User: An arginine on a strand of my target, the peptidase A2 domain-containing protein from Alicyclobacillaceae, faces glutamates on a 93-residue minibinder.

Target: MRIEYSNGLLLASLTITYRGQSKIIDRMAIDTGAAHTIIVSDAVDDIGIAFKIGDPINRSFGVGGTDYAFEKTVDSLKFGEFQMTSKQLDFGQIDWDINGLIGLDILIPGRFLIDLDTMDITNKID

Starting design: RRVEEVVVFAQREGGVFKVQAFAFYDDNGEEAEQLAPFELPGDLNAEELVARASARVKELVPDVDFNVTYKRIRINGRPVLRINFIPTPESLQ

The two are predicted to dock like this:
């Protein structure tokens, strides 16, 4: 899968399916320093992923302070050739012009290799 | 275990504010304990919401004094009031 290098970020697309509706989310930043994937909630509003009282909330500590995210379980996600089902994901807000972070919770189980020479991300399939 | 923060979210829905508090503790600072949700009148302003949330947090965490701040944010294009309760330094002793 091709990576776009833009403004110091490695960008790719993530596909999620929620309640039978699928969306390709562009401008996801690949972030090996993130333990958890987070999606900008406004990027998925059109498939019905919205904060509701009763949703679990997590917080994370970063260089910009404390961030909060609500959680939803999506039917599936696909990143490159890697797919997960019934995946709990974090949804929140990011001040940058990106739609989220692809974290280690996808990158490690997916066995991804990031090739910064060819600008590709591939997963090892055995 | 000791409380590190209580966060309250208030969102208007169906003519009322739906409100829920989340407690973060020193033994797991990233995962919240969800407290019981409640409703408040939909005509309250932000200051009134903060006062009501503060009263509820005092009931739920009675032995801690908090510094209280709030922010109007948007989630999914909808307004949400986020209210942060941070224990005073004296309360962390």
């Amino acid at each position: 899968m091709r990576i776009e290098y833009s403004n110091g970020l490695l960008l790719a697309s993530l596909t999620i399916t929620y309640r039978g509706q699928s969306k390709i989310i562009d401008r996801m930043a690949i972030d090996t320093g993130a333990a958890h994937t987070i999606i900008v909630s406004d990027a998925v509003d059109d498939i019905g992923i919205a904060f509701k009282i009763g949703d679990p909330i997590n917080r994370s500590f970063g260089v910009g302070g404390t961030d909060y995210a609500f959680e939803k379980t999506v039917d599936s996600l696909k990143f490159g050739e890697f797919q997960m089902t019934s995946k709990q994901l974090d949804f929140g807000q990011i001040d940058w012009d990106i739609n989220g972070l692809i974290g280690l919770d996808i990158l490690i189980p997916g066995r991804f290799l990031i090739d910064l020479d060819t600008m590709d991300i591939t997963n090892k399939i055995d | 275990r000791r409380v590190e923060e209580v966060v309250v979210f208030a969102q208007r829905e169906g003519g009322v504010f739906k409100v829920q508090a989340f407690a973060f503790y020193d033994d797991n600072g990233e995962e919240a304990e969800q407290l019981a949700p409640f409703e408040l009148p939909g005509d309250l302003n932000a200051e009134e919401l903060v006062a009501r949330a503060s009263a509820r947090v005092k009931e739920l965490v009675p032995d801690v004094d908090f510094n209280v701040t709030y922010k109007r944010i948007r989630i999914n294009g909808r307004p949400v009031l986020r209210i942060n309760f941070i224990p005073t330094p004296e309360s962390l002793q």

How do they fit together?

Advisor: That arginine, R59, forms salt bridges with binder E4 and E5. The binder's sheet covers target F51, I53, I57 and Y68, while its loop residue N76 hydrogen-bonds to the target's backbone. All structures and binding changes here are computed predictions, not measurements.

User: With the start as the working design, what does the binder replacement F24S do?

Advisor: F24S is predicted to bind worse. The phenylalanine rests against target N58 and R59, and serine is probably too small to do so, though this candidate cannot be placed reliably.

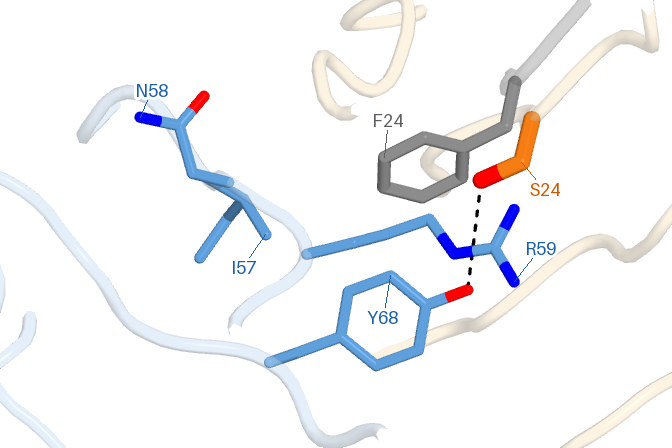
F24S beside target I57, N58, R59 and Y68, with the old side chain gray, the new one orange and target residues blue. Dashes in these pictures mark polar contacts in a single prediction; the text follows the consensus of the predictions, so the two can differ.

User: And F24K?

Advisor: F24K comes out far behind in the prediction. Its placement is uncertain, but lysine removes the ring and may also repel target R59.

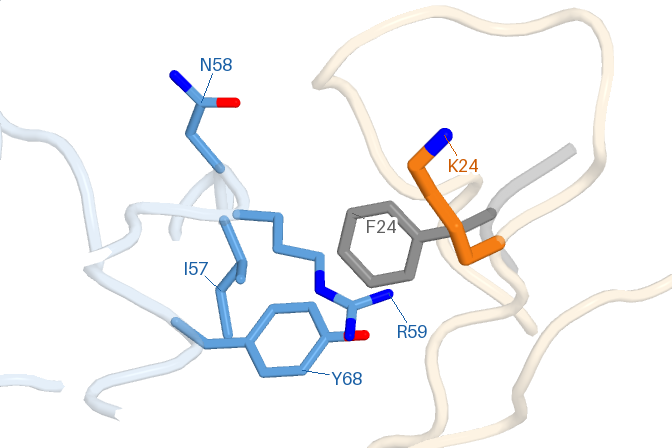
F24K with target I57, N58, R59 and Y68.

User: What about Q11K?

Advisor: Q11K leaves predicted binding about level, so it is not kept. Glutamine only grazes target F51 and K52. Lysine hydrogen-bonds to the F51 backbone, without evident benefit.

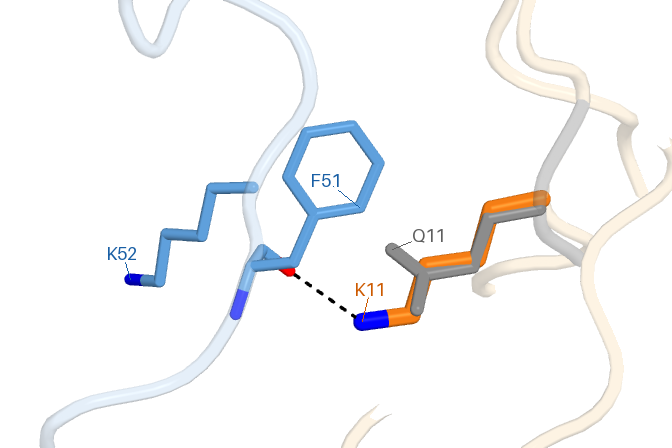
Q11K near target F51 and K52.

User: How does R82W fare?

Advisor: R82W is computed to be unfavorable. Arginine lies against target Y68, where a rigid, bulky tryptophan may not fit, but there is no dependable structure to confirm that.

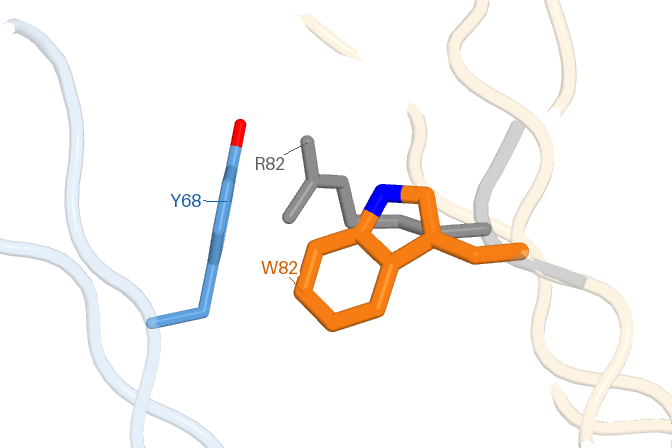
R82W beside target Y68.

User: What happens with N76H?

Advisor: The predicted effect of N76H is negative. Asparagine hydrogen-bonds to the backbone of target S41, I49 and F51. Histidine's contacts are unresolved, but its ring may be unable to copy the amide's geometry.

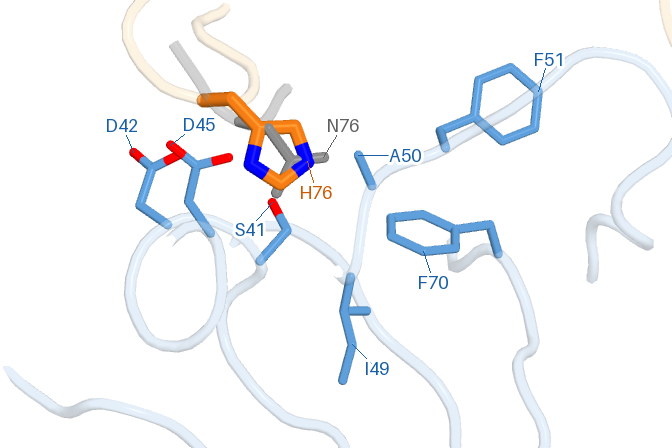
N76H among target S41, D45, I49 and F51.

User: And E30T?

Advisor: E30T is computed to be roughly neutral, and the start remains the working design. Both residues bond to target R59 backbone to backbone, which probably makes the side chain matter little.

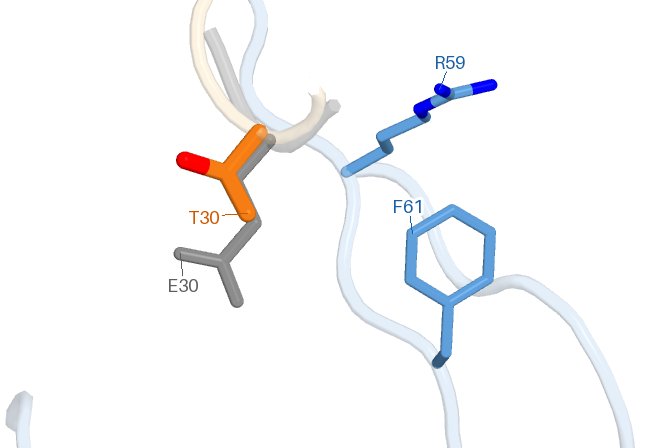
E30T near target R59 and F61.

User: What does F22V do?

Advisor: F22V is predicted to bind far better and becomes the working design. Valine touches target I57, as phenylalanine does. Binder Q20 and Q34 gain hydrogen bonds to the backbone of target D55 and I57, respectively, while binder E30 loses its bond to target R59. The smaller side chain may let its neighbors settle closer.

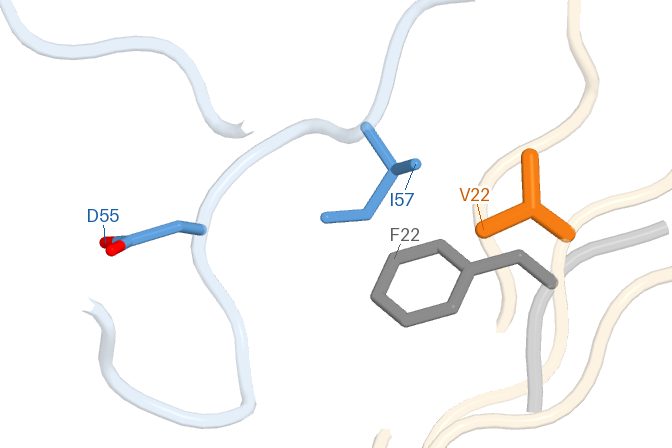
F22V with target D55 and I57.

User: How about F24Y with R82K?

Advisor: This candidate is expected to be a much weaker binder. Tyrosine bonds to the target's I57 backbone and stays against R59, but leaves N58 and Y68. Lysine trades target Y68 for a salt bridge with D67. Binder E5, V7 and N84 also lose interactions with Y68, a plausible cause, though neither replacement can be blamed alone.

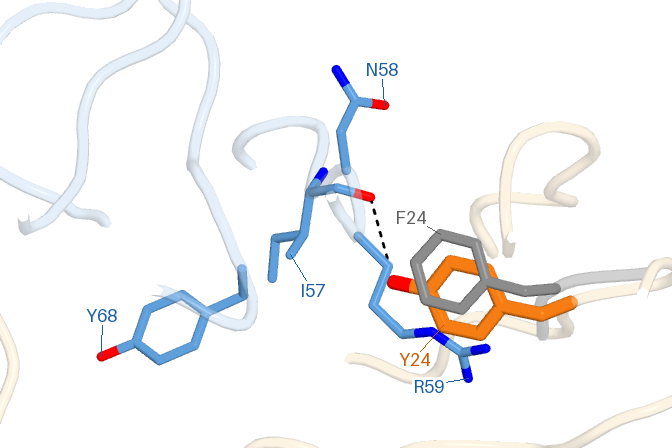
F24Y beside target I57, N58, R59 and Y68.

User: And Q20W?

Advisor: The predicted effect of Q20W is strongly negative. Tryptophan adds contact with target F51 but gives up glutamine's hydrogen bonds to the G54 and D55 backbone, and binder Q34 loses its bond to target I57. Extra nonpolar surface apparently cannot make up for them.

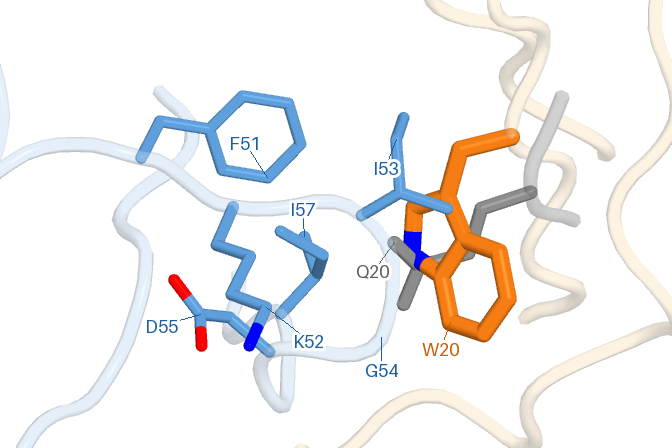
Q20W among target F51, I53, G54 and D55.

User: What about N76Q?

Advisor: N76Q comes out ahead in the prediction and is carried forward. In the working design, asparagine bonds to target D45 and the F51 backbone. Glutamine reaches the backbone of target S41, I49 and F51 and touches F70. Its extra carbon may position the same amide more comfortably.

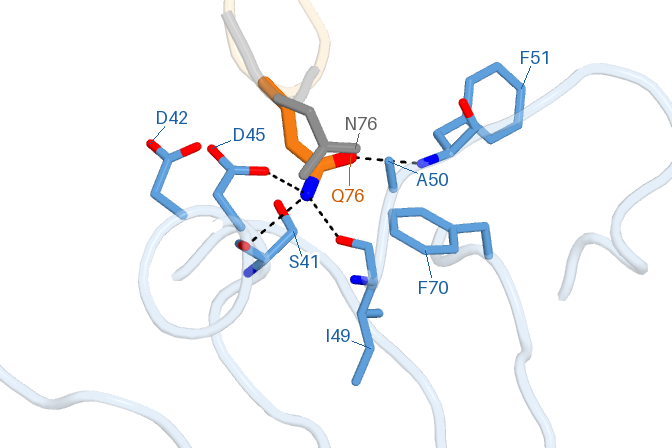
N76Q among target S41, D45, I49, F51 and F70.

User: What do E4I and F24Y do together?

Advisor: Predicted binding is about unchanged, so the pair is set aside. Isoleucine loses the salt bridge to target R59, and tyrosine swaps contact with target N58 and Y68 for a bond to the I57 backbone. Binder E30 gains a salt bridge to R59, which may compensate.

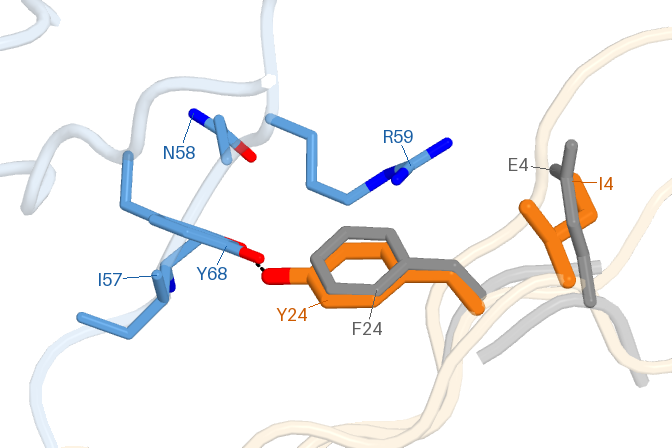
F24Y and E4I with target I57, N58, R59 and Y68.

User: And Q11F with K18E?

Advisor: The pair is predicted to bind worse. Both positions still touch target I53, and phenylalanine adds F51, so the contacts do not explain the decline.

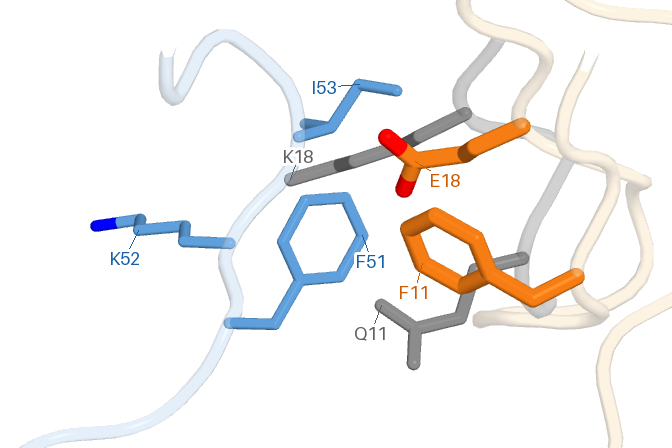
Q11F and K18E near target F51, K52 and I53.

User: How does A10R with Q34D fare?

Advisor: It is computed to be highly unfavorable. Alanine hardly reaches target I53, whereas glutamine lies against target P56 and I57 and bonds to the I57 backbone. Aspartate is shorter and lacks the amide's donor hydrogens, but the candidate's position is uncertain and either replacement could be responsible.

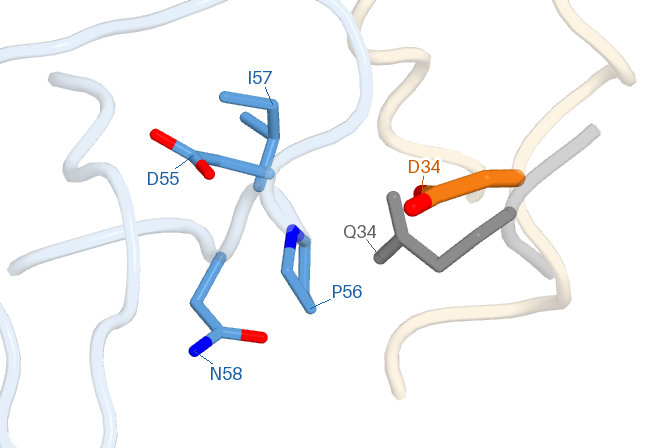
Q34D, laid onto the earlier design's pose, near target D55, P56, I57 and N58.

User: What does Q20Y do?

Advisor: Q20Y comes out far behind in the prediction. Tyrosine touches more of the target and keeps the bond to its D55 backbone, but the G54 bond disappears, as does binder Q34's bond to target I57. As with tryptophan, a ring seems to disturb this polar network.

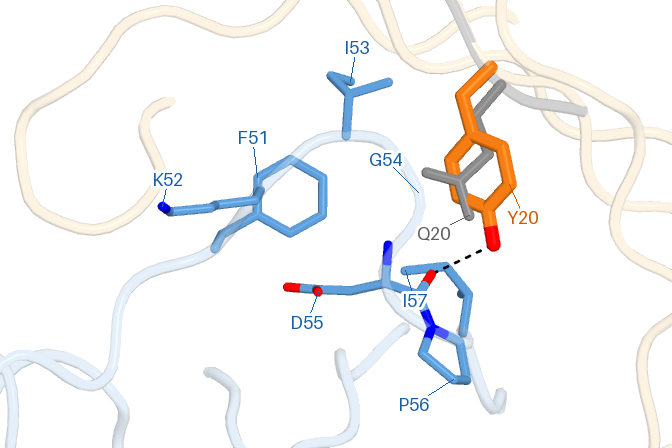
Q20Y among target I53, G54, D55 and I57.

User: And Q11M with F24R?

Advisor: A weaker binder is expected. Methionine adds contact with target F51, while arginine leaves target N58 and Y68 and puts a positive charge beside R59. Binder R82 and N84 also lose their hold on Y68. Repulsion and lost packing may both contribute, though the replacements are not separated.

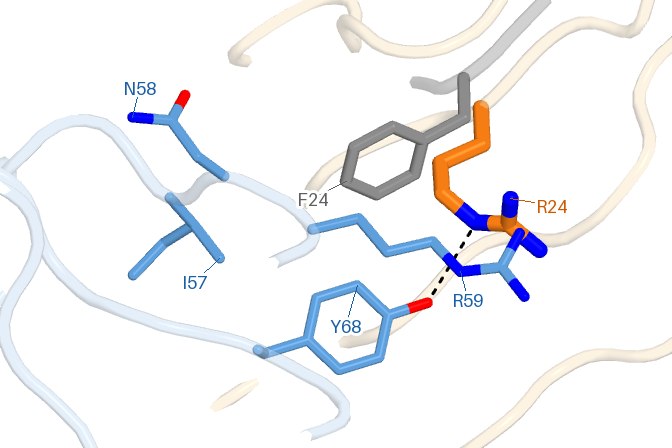
F24R beside target I57, N58, R59 and Y68.

User: What about Q76S?

Advisor: For Q76S, the predicted effect is negative. Serine keeps the bond to the target's F51 backbone but loses those to S41 and I49, probably because it is too short to span them.

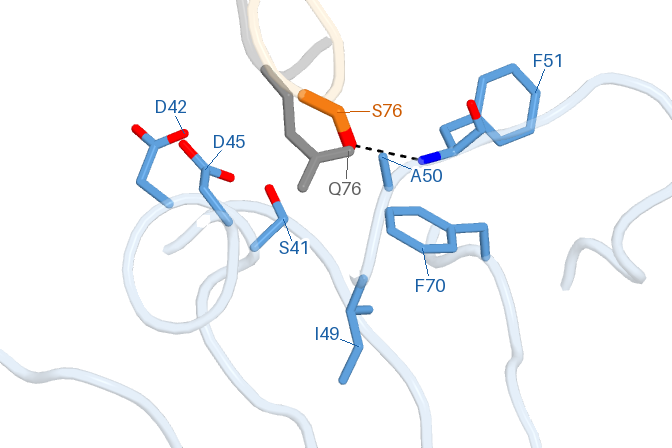
Q76S among target S41, I49, A50 and F51.

User: What happens with G29P and P37L?

Advisor: This candidate is predicted to bind better and becomes the working design. Unlike the glycine in the preceding design, P29 holds a backbone hydrogen bond to target R59, while leucine takes over proline's contact with target I53. Binder E30 and A32 gain backbone pairing with target R59 and I57, though some packing elsewhere is lost. Proline may stiffen the loop in a useful shape, but the credit belongs to the pair.

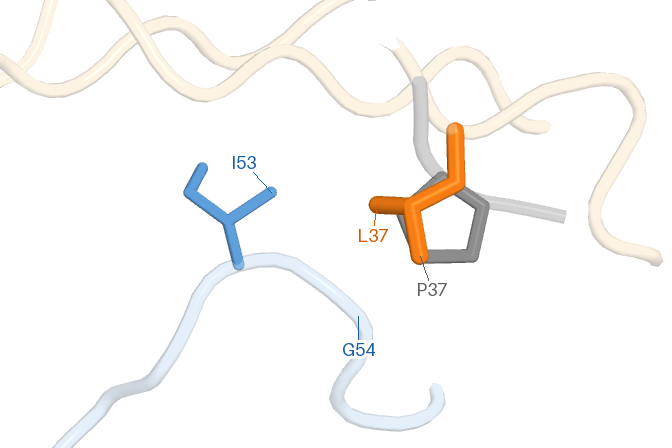
P37L near target I53 and G54.

User: And Q76K?

Advisor: Q76K is computed to be strongly unfavorable. Lysine forms a salt bridge with target D45 but abandons the backbone of S41, I49 and F51. A charge pair seems a poor substitute for an amide that both donates and accepts hydrogen bonds.

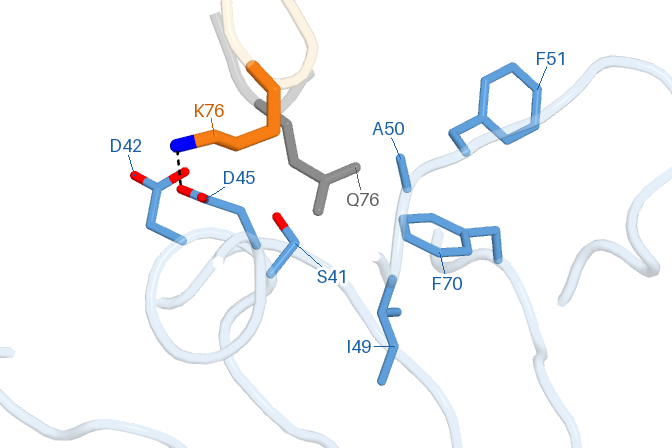
Q76K among target S41, D45, I49 and F51.

User: How does V19L fare?

Advisor: V19L makes little predicted difference and is not kept. Either side chain only brushes target I53, suggesting a peripheral position.

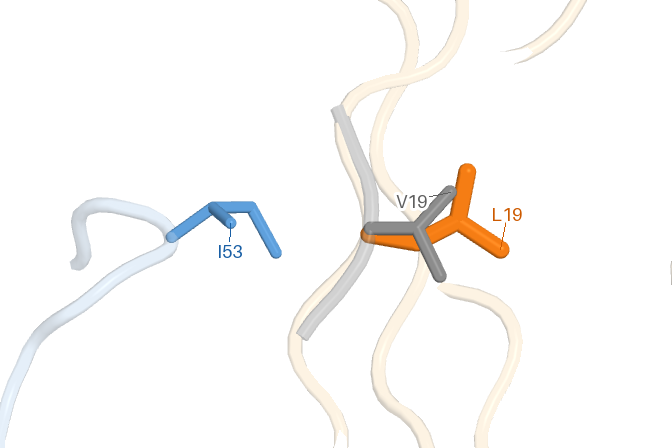
V19L near target I53.

User: Which design ranks highest overall?

Advisor: The one carrying F22V, G29P, P37L and N76Q. It is predicted to bind far better than the start, and its interface is modelled with confidence.

Final design: RRVEEVVVFAQREGGVFKVQAVAFYDDNPEEAEQLALFELPGDLNAEELVARASARVKELVPDVDFNVTYKRIRIQGRPVLRINFIPTPESLQ

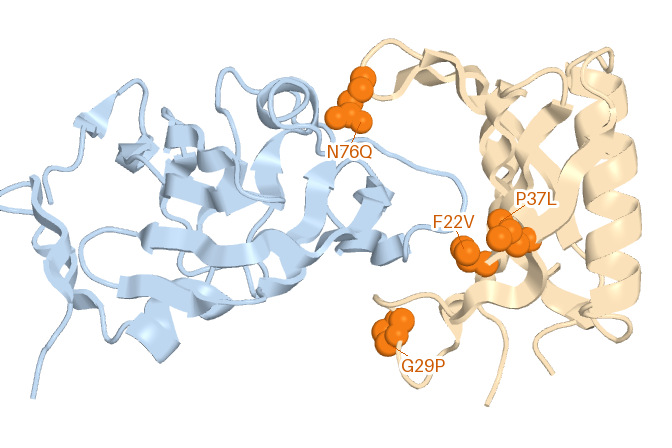
The whole final complex, target pale blue and binder pale orange, with side chains that differ from the start as orange spheres.

User: What does this target want from a binder?

Advisor: The predictions favor hydrogen bonds to its exposed backbone, surrounded by well-fitted packing. On the binder, that means glutamine at 76 for target S41, I49 and F51, and glutamine at 20 for target G54 and D55. They favor a small hydrophobic valine at 22 against target I57, phenylalanine at 24 against target N58, R59 and Y68, and arginine at 82 against Y68. Proline at 29 and leucine at 37 are favored together, with the binder's loop pairing along the target strand. The best design also keeps E4 and E5 opposite target R59.

The predictions argue against aromatic rings at binder position 20, serine or a positive charge at 24, tryptophan at 82, and histidine, serine or lysine at 76. At 20 and 76 especially, added packing or a new salt bridge does not appear to repay the loss of hydrogen bonds to the target's backbone.